Designing an antibody Fv against a DUF3291 domain-containing protein

The starting design was an antibody Fv that sat against a DUF3291 domain-containing protein from Thermomonosporaceae, mainly through its heavy-chain loops. All structures and outcomes here came from a prediction model, and real binding may differ.

Target sequence: MEIPWSSTGHRETGATALVMASRFQLKTPWRAPAFLLHSLRLWRQARRAPGALGVSLRARPLRGTFWTLSAWTDHEALYRYARTDPHGAVMRKIRPWTRDAQFRFWELPVIDLPRDRNAAAALWEEADRHLALPFSPRRAA

Starting design: VH: EVQLVQSGAEVKKPGSSVKVSCKASGYTSDFSLIHWVRQAPGQGLEWIGEILYFSGFAKYNQKFKDRATLTVDKSTSTAYMELSSLRSEDTAVYYCARDGNILMGGFLPVWGQGTLVTVSS VL: DIQMTQSPSSVSASVGDRVTITCKASQSIYDYLAWYQQKPGKSPKLLIYKGDGLQSGVPSRFSDSGSGTDFTLTISSLQPEDFATYFCQQDYSTSWTFGGGTKVEIK

A model of the two together, with the target as the first chain:
């Protein structure tokens, strides 16, 4: 299950983006429908957030595993997204459901970010290398 | 429980550099901002800068940008603040503080015990 | 940078008095304000984070009010252990800024 990469914001030549990839593992998979609905709320928030450059989600709801991929003009933009409702309230609600969560950060030139969903596979492959539990285990070979 | 343990007090001469360490057992959260703050005797708190633990991406207070360097060593779970070209007015207690994983709602800072740096002739 | 202006700079009070400390931000920081207590020779201790309320183990005589730009810390009945310096901090921005501090002295 995937919400494909969608570009947001202006791509300034010569700028560097902060890329964030995350993986959430639920304690039990039966919380997955509620977690997915909250993820859609946060995805919608991220698309509109000042300084957001792109966002994508992946999920294996039957295993209770969720991944996010986003790009930001800087960590200040990401911090403000996290500090603006509904993000904080949602995270406080889902924290008890979560066995573990991992977040990975790196930099890319903004020109190298995917322009559309078809170009996003390479960025997801890079995210898999950064994360402890890649979305597609066969790609780890 | 997360605790931040800083290196011991240092006495430095003007013009030299100091490197203060901040070790944590709890950098298990992947989104950890490590802030550095100082407090001169009888003065308020002054933010020096921050570093994103896993990327090494740092931002600095403009006042310190030319003299301060923030780094991390992931293999030892240790953050460092180096201040060069020391002056007597740099005499202060230097704190590290962890902003928790804000992407999980972790915005409760945990402070280190502080490191006294004395700059005197 | 978001500038935090705190007042008063000091107050002398007796045990049992009500003490009020104010903090003003140069722009809206919504509810992302922390209040700290710092005793001599110690690290700052978080008392209240506006979004979360009182921290565990903090006496109920401490309370806060306000939002946006104007914030208040109140000690409803001052106790001997409350003499300390208090300061506010915004964390709406990653570039933390602090109020100048208020020293509370027990007569």
């Amino acid at each position: 299950m995937e919400i494909p990469w969608s570009s947001t914001g202006h791509r300034e030549t010569g700028a560097t983006a902060l890329v964030m990839a995350s993986r959430f593992q639920l304690k039990t998979p039966w919380r997955a429908p509620a977690f997915l609905l909250h993820s859609l709320r946060l995805w919608r928030q991220a698309r509109r957030a000042p300084g957001a450059l792109g966002v994508s989600l992946r999920a294996r709801p039957l295993r209770g595993t969720f991944w996010t991929l986003s790009a930001w003009t800087d960590h200040e933009a990401l911090y403000r997204y996290a500090r603006t409702d509904p993000h904080g309230a949602v995270m406080r609600k889902i924290r008890p459901w979560t066995r573990d969560a991992q977040f990975r950060f790196w930099e890319l030139p903004v020109i190298d970010l995917p322009r559309d969903r078809n170009a996003a596979a390479a960025l997801w492959e890079e995210a898999d290398r950064h994360l402890a539990l890649p979305f597609s285990p066969r790609r780890a070979a | 429980e997360v605790q931040l343990v800083q290196s011991g007090a240092e006495v430095k001469k003007p013009g030299s550099s100091v490197k203060v360490s901040c070790k944590a057992s709890g950098y298990t959260s992947d989104f950890s901002l490590i802030h550095w703050v100082r407090q001169a005797p009888g003065q308020g708190l002054e933010w020096i800068g921050e570093i994103l633990y896993f990327s090494g991406f740092a931002k600095y207070n403009q006042k310190f940008k030319d003299r301060a360097t923030l780094t991390v060593d992931k293999s030892t779970s240790t953050a460092y603040m180096e201040l060069s070209s020391l002056r007597s007015e740099d005499t202060a207690v230097y704190y590290c503080a962890r902003d928790g994983n804000i992407l999980m709602g972790g915005f409760l800072p945990v402070w280190g015990q502080g490191t006294l740096v004395t700059v005197s002739s | 940078d978001i500038q935090m202006t705190q007042s008063p700079s000091s107050v002398s009070a007796s045990v049992g008095d009500r003490v009020t400390i104010t903090c003003k931000a140069s722009q809206s920081i919504y509810d992302y304000l922390a209040w700290y207590q710092q005793k001599p020779g110690k690290s700052p201790k978080l008392l209240i984070y506006k979004g979360d309320g009182l921290q565990s183990g903090v006496p109920s005589r401490f309370s806060d009010s306000g939002s946006g730009t104007d914030f208040t810390l109140t000690i409803s009945s001052l106790q001997p252990e409350d003499f300390a310096t208090y300061f506010c901090q915004q964390d709406y921005s990653t570039s933390w800024t602090f109020g100048g501090g208020t020293k509370v002295e027990i007569k």

With each chain numbered sequentially, heavy-chain Leu103 and Met104 in CDR-H3 covered a hydrophobic patch including target Met20, Phe24 and Phe103. Heavy-chain Phe31 lay against target Phe103 and Phe105, and heavy-chain Ile102 against the helix bearing target Tyr79 and Arg83. Light-chain Asp91 formed a salt bridge with that arginine.

The first candidate, heavy-chain Phe57Lys/light-chain Ser95Ala, was favored by the calculation and became the best design so far. In CDR-H2, packing against target His75 gave way to a salt bridge with target Glu107, and the pose shifted. Light-chain position 95 made no lasting contact either way, so the lysine seemed the likelier contributor, although it was not tested alone.

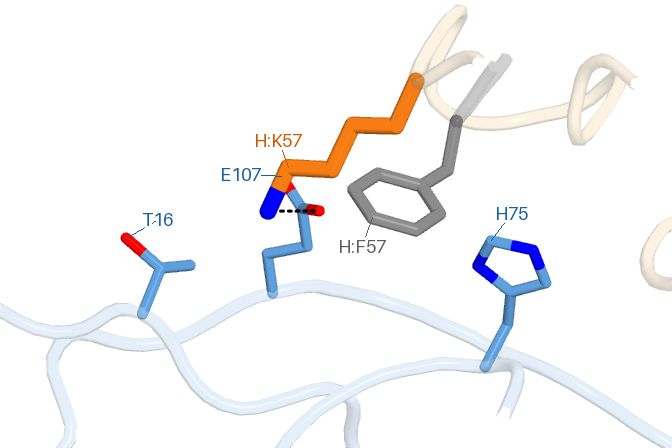
Heavy-chain Phe57Lys, old side chain gray and new orange, with target Thr16, His75 and Glu107 in blue. Here and below, any dashes link polar atoms that lie close in one sampled model; the text follows the consensus of the predictions, so the two can differ.

Heavy-chain Gly105Trp/Gly106Trp, in CDR-H3, was predicted to be neutral and was not kept. Where the glycines had only grazed the surface, both tryptophans leaned on target Arg95, and the first also reached target Phe24, Met91 and Thr98. Heavy-chain Met104 lost its backbone hydrogen bond to that arginine, perhaps offsetting the added packing.

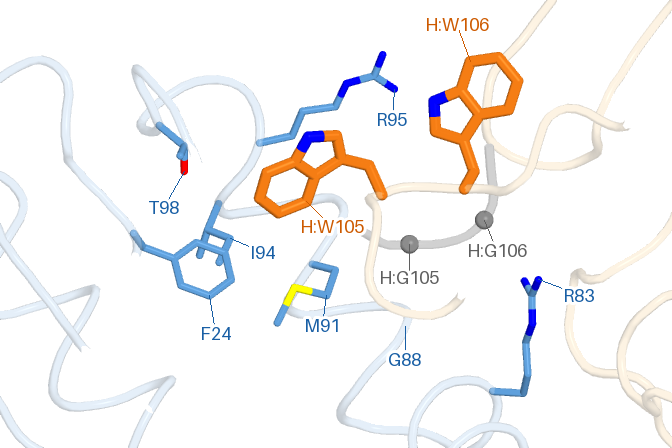
Heavy-chain Gly105Trp/Gly106Trp with target Phe24, Met91, Arg95 and Thr98.

Heavy-chain Leu33Phe/light-chain Tyr32Asp was strongly disfavored by the calculation. The CDR-H1 leucine had touched target His75 and Tyr79, while the CDR-L1 tyrosine had rested on target Arg83 and hydrogen-bonded to its backbone. The candidate could not be placed reliably, so no new contacts were available to explain the result.

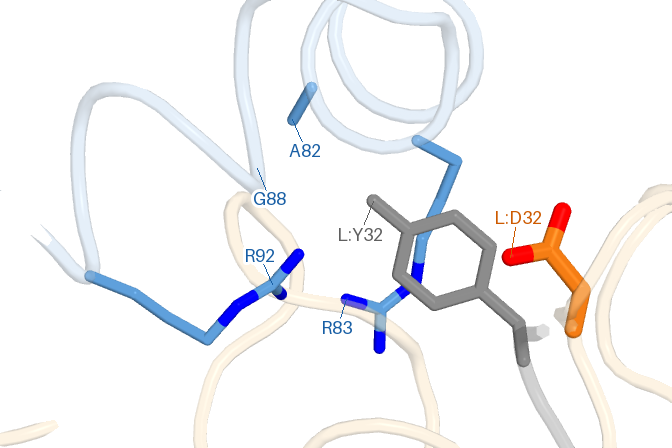
Light-chain Tyr32Asp, superimposed on the earlier pose, with target Ala82, Arg83, Gly88 and Arg92.

With heavy-chain Phe31Leu/Ser55Arg, predicted affinity decreased. In CDR-H1, leucine kept none of the ring's packing against target His75, Leu78 and Phe105. The new CDR-H2 arginine paired with target Glu107, but heavy-chain Lys57 lost that same partner, so the candidate apparently gave up hydrophobic contact while merely exchanging salt bridges.

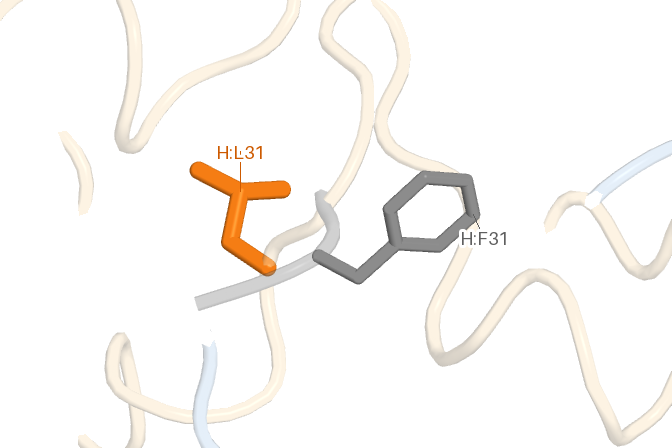
Heavy-chain Phe31Leu, with the old binder superimposed on the new pose and no target residue close enough to draw.

Heavy-chain Leu103Asn/light-chain Asp91Ser was inferior by the score. The leucine had nestled against target Leu78, Phe103 and Phe105; in a shifted pose, asparagine met target Met20 and Phe103 and hydrogen-bonded to His87. The CDR-L3 serine kept the backbone hydrogen bonds but not the salt bridge to target Arg83. A polar amide may have suited the hydrophobic patch poorly, though the two effects could not be separated.

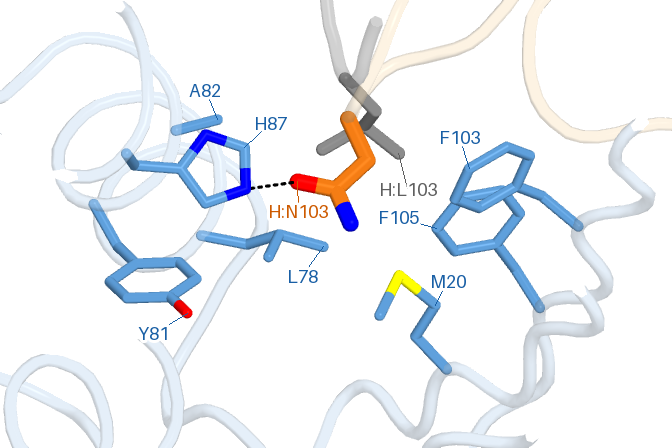
Heavy-chain Leu103Asn with target Met20, Leu78, His87, Phe103 and Phe105.

Light-chain Tyr30Ser/Tyr32Gly was predicted to be strongly deleterious. These CDR-L1 tyrosines had contacted target Asp85 and Arg83 respectively, and neither small replacement held on to the target. The pose moved and heavy-chain contacts with target His75 and Leu18 were lost, suggesting that the rings helped orient the whole Fv.

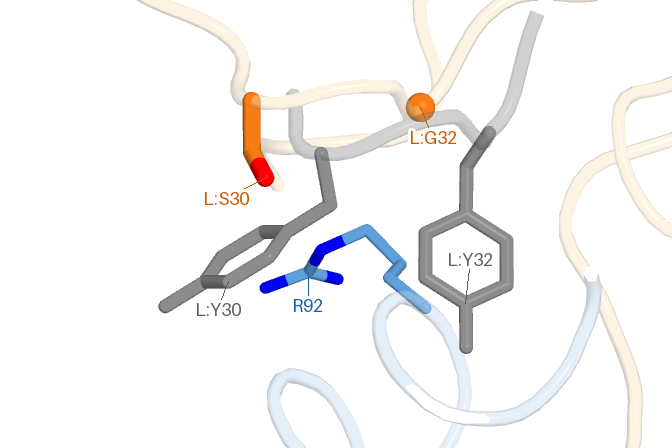
Light-chain Tyr30Ser/Tyr32Gly, with the old binder superimposed on the new pose and target Arg92 drawn.

The calculation disfavored light-chain Tyr30Ser/Ala95Pro. Serine only brushed target Asp85, where tyrosine had packed, and the CDR-L3 proline, like alanine, made no persistent contact. The pose shifted, adding contacts at target Tyr79 but drawing heavy-chain Phe31 off target Leu78. Either the missing ring or a stiffer loop could have been responsible.

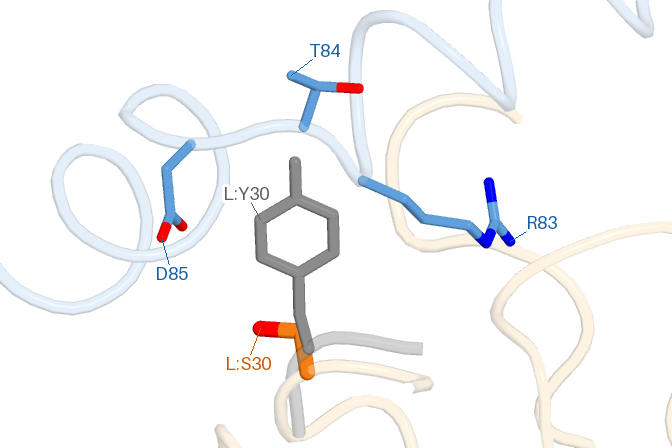
Light-chain Tyr30Ser with target Arg83, Thr84 and Asp85.

With heavy-chain Ile34Thr/Gly106Asp, predicted affinity increased, and both replacements joined the best design so far. Position 34 in CDR-H1 had no stable target contact before or after, and position 106 went from skimming target Arg83 to skimming Arg95, so direct contacts explained little. A negative charge may have suited these arginines. Elsewhere, heavy-chain Asp99 gained a hydrogen bond to target Tyr79 and heavy-chain Phe107 settled against target Arg83, while some light-chain contacts lapsed.

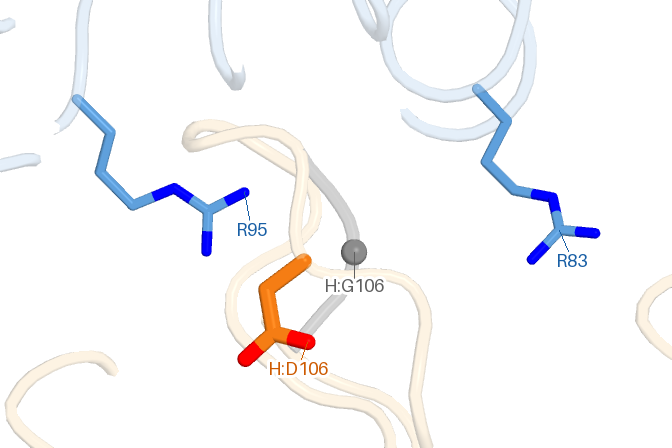
Heavy-chain Gly106Asp with target Arg83 and Arg95.

Heavy-chain Phe31Ser/Asp99Trp was predicted to be deleterious relative to that new design. Serine still touched target Phe105 and made a backbone hydrogen bond to Tyr79, but lost the ring's packing across target Leu18, His75, Leu78 and Tyr79. In CDR-H3, tryptophan exchanged the aspartate's hydrogen bond for contact with target Arg83. As with leucine earlier, a smaller residue at position 31 seemed unable to span helix and strand.

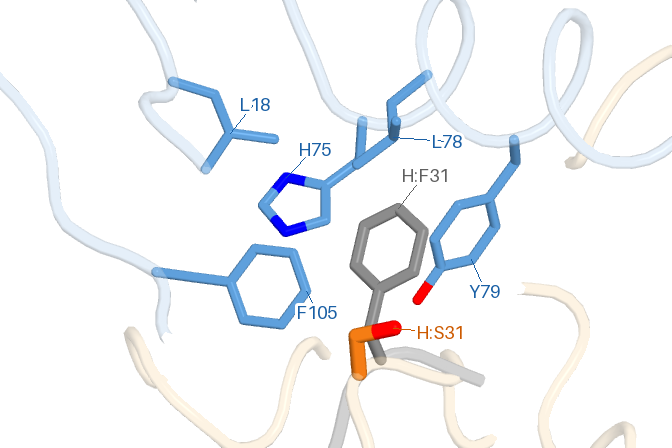
Heavy-chain Phe31Ser with target Leu18, His75, Leu78, Tyr79 and Phe105.

For heavy-chain Phe54Lys/Asp106Gln, predicted affinity decreased. The CDR-H2 phenylalanine had covered target Leu18, Phe105, Trp106 and Glu107, whereas lysine found no steady partner despite that glutamate. Glutamine lay more closely against target Arg95 than aspartate had, but presumably could not make up for the lost ring, the lost negative charge, or both.

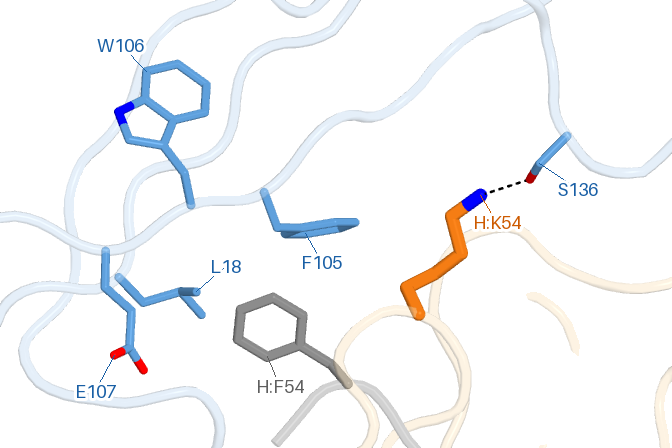
Heavy-chain Phe54Lys with target Leu18, Phe105, Trp106 and Glu107.

Heavy-chain Leu33Phe/Gly105Asp was inferior by the score. Locally it looked attractive: phenylalanine added target His75 to the leucine's contact with Tyr79, and aspartate turned a glancing approach to target Arg92 into a salt bridge. However, heavy-chain Phe31, Asp99 and Ile102 lost contacts with target Leu18, Tyr79 and Ala82 respectively, so the added bulk may have unseated neighboring residues.

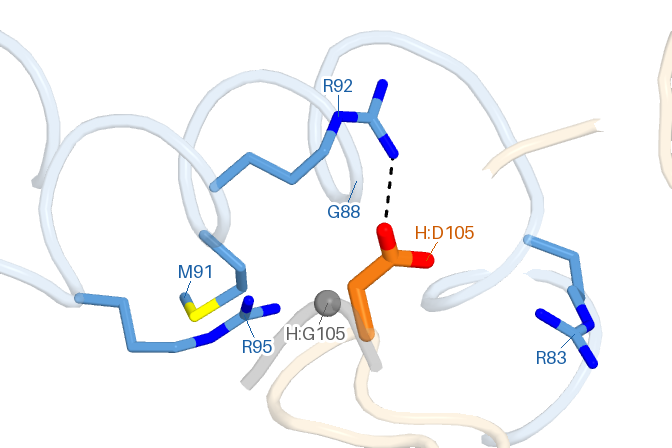
Heavy-chain Gly105Asp with target Gly88, Arg92 and Arg95.

Heavy-chain Lys57Phe/Phe107Tyr was disfavored by the calculation. The lysine had no consistent contact at this stage, and restoring phenylalanine recovered packing against target His75. The CDR-H3 tyrosine stayed against target Ala82 and Arg83 and added a hydrogen bond to the Ala82 backbone. The cost may have lain elsewhere, as heavy-chain Phe54 withdrew from target Trp106 and Glu107.

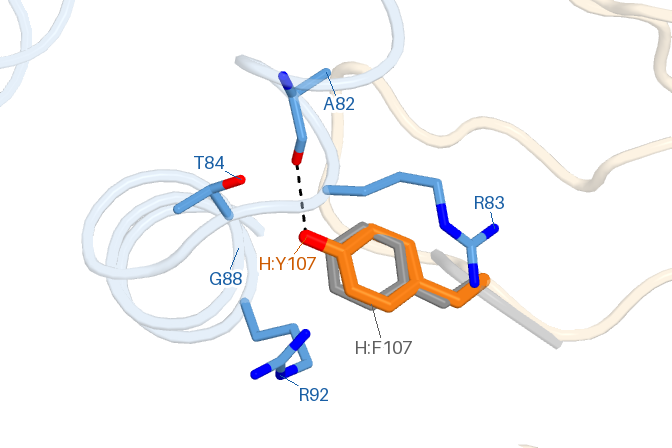
Heavy-chain Phe107Tyr with target Ala82, Arg83 and Gly88.

Heavy-chain Ile102Phe/Phe107Tyr was predicted to be deleterious. Phenylalanine met target Tyr79 and Ala82 just as isoleucine had, while tyrosine traded packing against target Ala82 and Gly88 for hydrogen bonds to their backbones. The contacts offered no clear explanation, although a hydroxyl must shed water to make such bonds and may gain little.

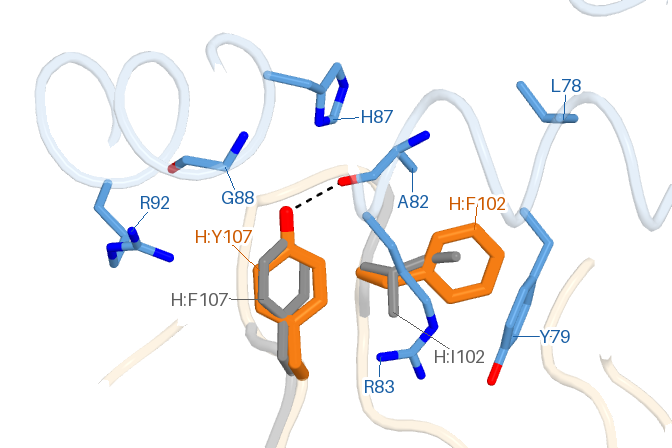
Heavy-chain Ile102Phe/Phe107Tyr with target Tyr79, Ala82, Arg83 and Gly88.

With heavy-chain Leu33Phe/Ile102Val, predicted affinity decreased. Both positions kept their partners, and valine also touched target Arg83, but light-chain Asp52 lost its salt bridge to target Arg92 and heavy-chain Phe31 left target Leu18. Every candidate carrying Leu33Phe had been disfavored, hinting at limited room beside target Tyr79.

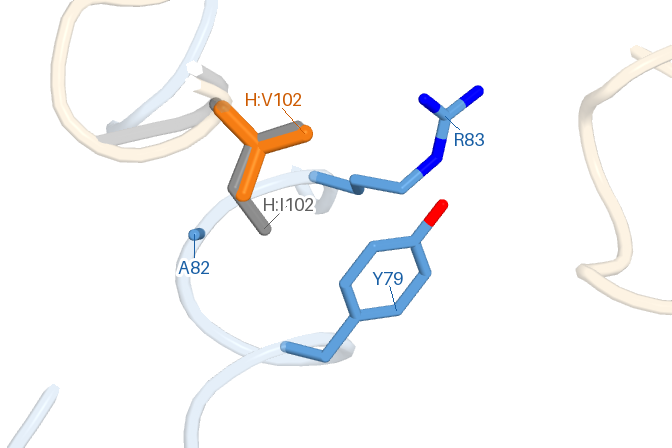
Heavy-chain Ile102Val with target Tyr79, Ala82 and Arg83.

Heavy-chain Leu33Gly/light-chain Asp91Ile was superior by the score and was carried forward. Glycine gave up the packing against target Tyr79, and isoleucine only grazed target Tyr79 and Arg83, without the aspartate's salt bridge. Meanwhile, heavy-chain Phe31 gained a backbone hydrogen bond to target His75, and light-chain Ser93 and Thr94 gained hydrogen bonds to target Glu76. Removing bulk may have let the helix settle against these loops, but neither replacement was isolated.

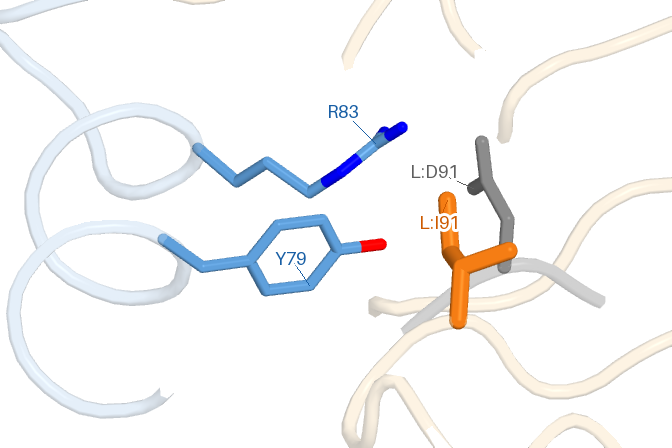
Light-chain Asp91Ile with target Tyr79 and Arg83.

That candidate was the best overall and was strongly favored over the start by the calculation, with a confidently predicted interface. It carried heavy-chain Leu33Gly/Ile34Thr/Phe57Lys/Gly106Asp and light-chain Asp91Ile/Ser95Ala.

Final design: VH: EVQLVQSGAEVKKPGSSVKVSCKASGYTSDFSGTHWVRQAPGQGLEWIGEILYFSGKAKYNQKFKDRATLTVDKSTSTAYMELSSLRSEDTAVYYCARDGNILMGDFLPVWGQGTLVTVSS VL: DIQMTQSPSSVSASVGDRVTITCKASQSIYDYLAWYQQKPGKSPKLLIYKGDGLQSGVPSRFSDSGSGTDFTLTISSLQPEDFATYFCQQIYSTAWTFGGGTKVEIK

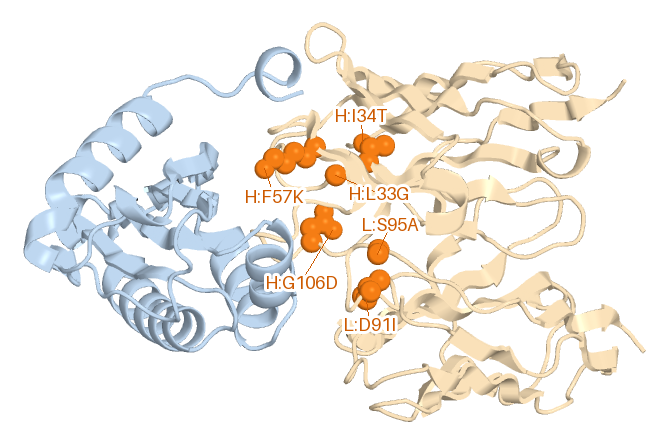
The whole final complex, target pale blue and binder pale orange, with side chains that differ from the start as orange spheres.

Against this target, the predictions favored a hydrophobic center. Aromatic heavy-chain Phe31 and Phe54 met target Phe105, heavy-chain Leu103 and Met104 covered the patch around target Phe103, and heavy-chain Ile102 and Phe107 lay along the helix at target Arg83. Around that center they favored complementary charges: heavy-chain Lys57 and Lys59 facing target Glu107 and Glu76, and heavy-chain Asp99 and light-chain Asp52 facing target Arg83 and Arg92. Hydroxyl-bearing light-chain Tyr32, Ser93 and Thr94 supplied hydrogen bonds.

Because replacements came in pairs, advice on single positions remained an inference. The predictions leaned toward glycine at heavy-chain position 33 and aspartate at 106. They argued against removing the rings at heavy-chain 31 and 54 or light-chain 30 and 32, making heavy-chain 103 polar, placing phenylalanine at heavy-chain 33, or adding a hydroxyl at heavy-chain 107. Above all, they appeared to favor a well-seated interface over any single added hydrogen bond or salt bridge.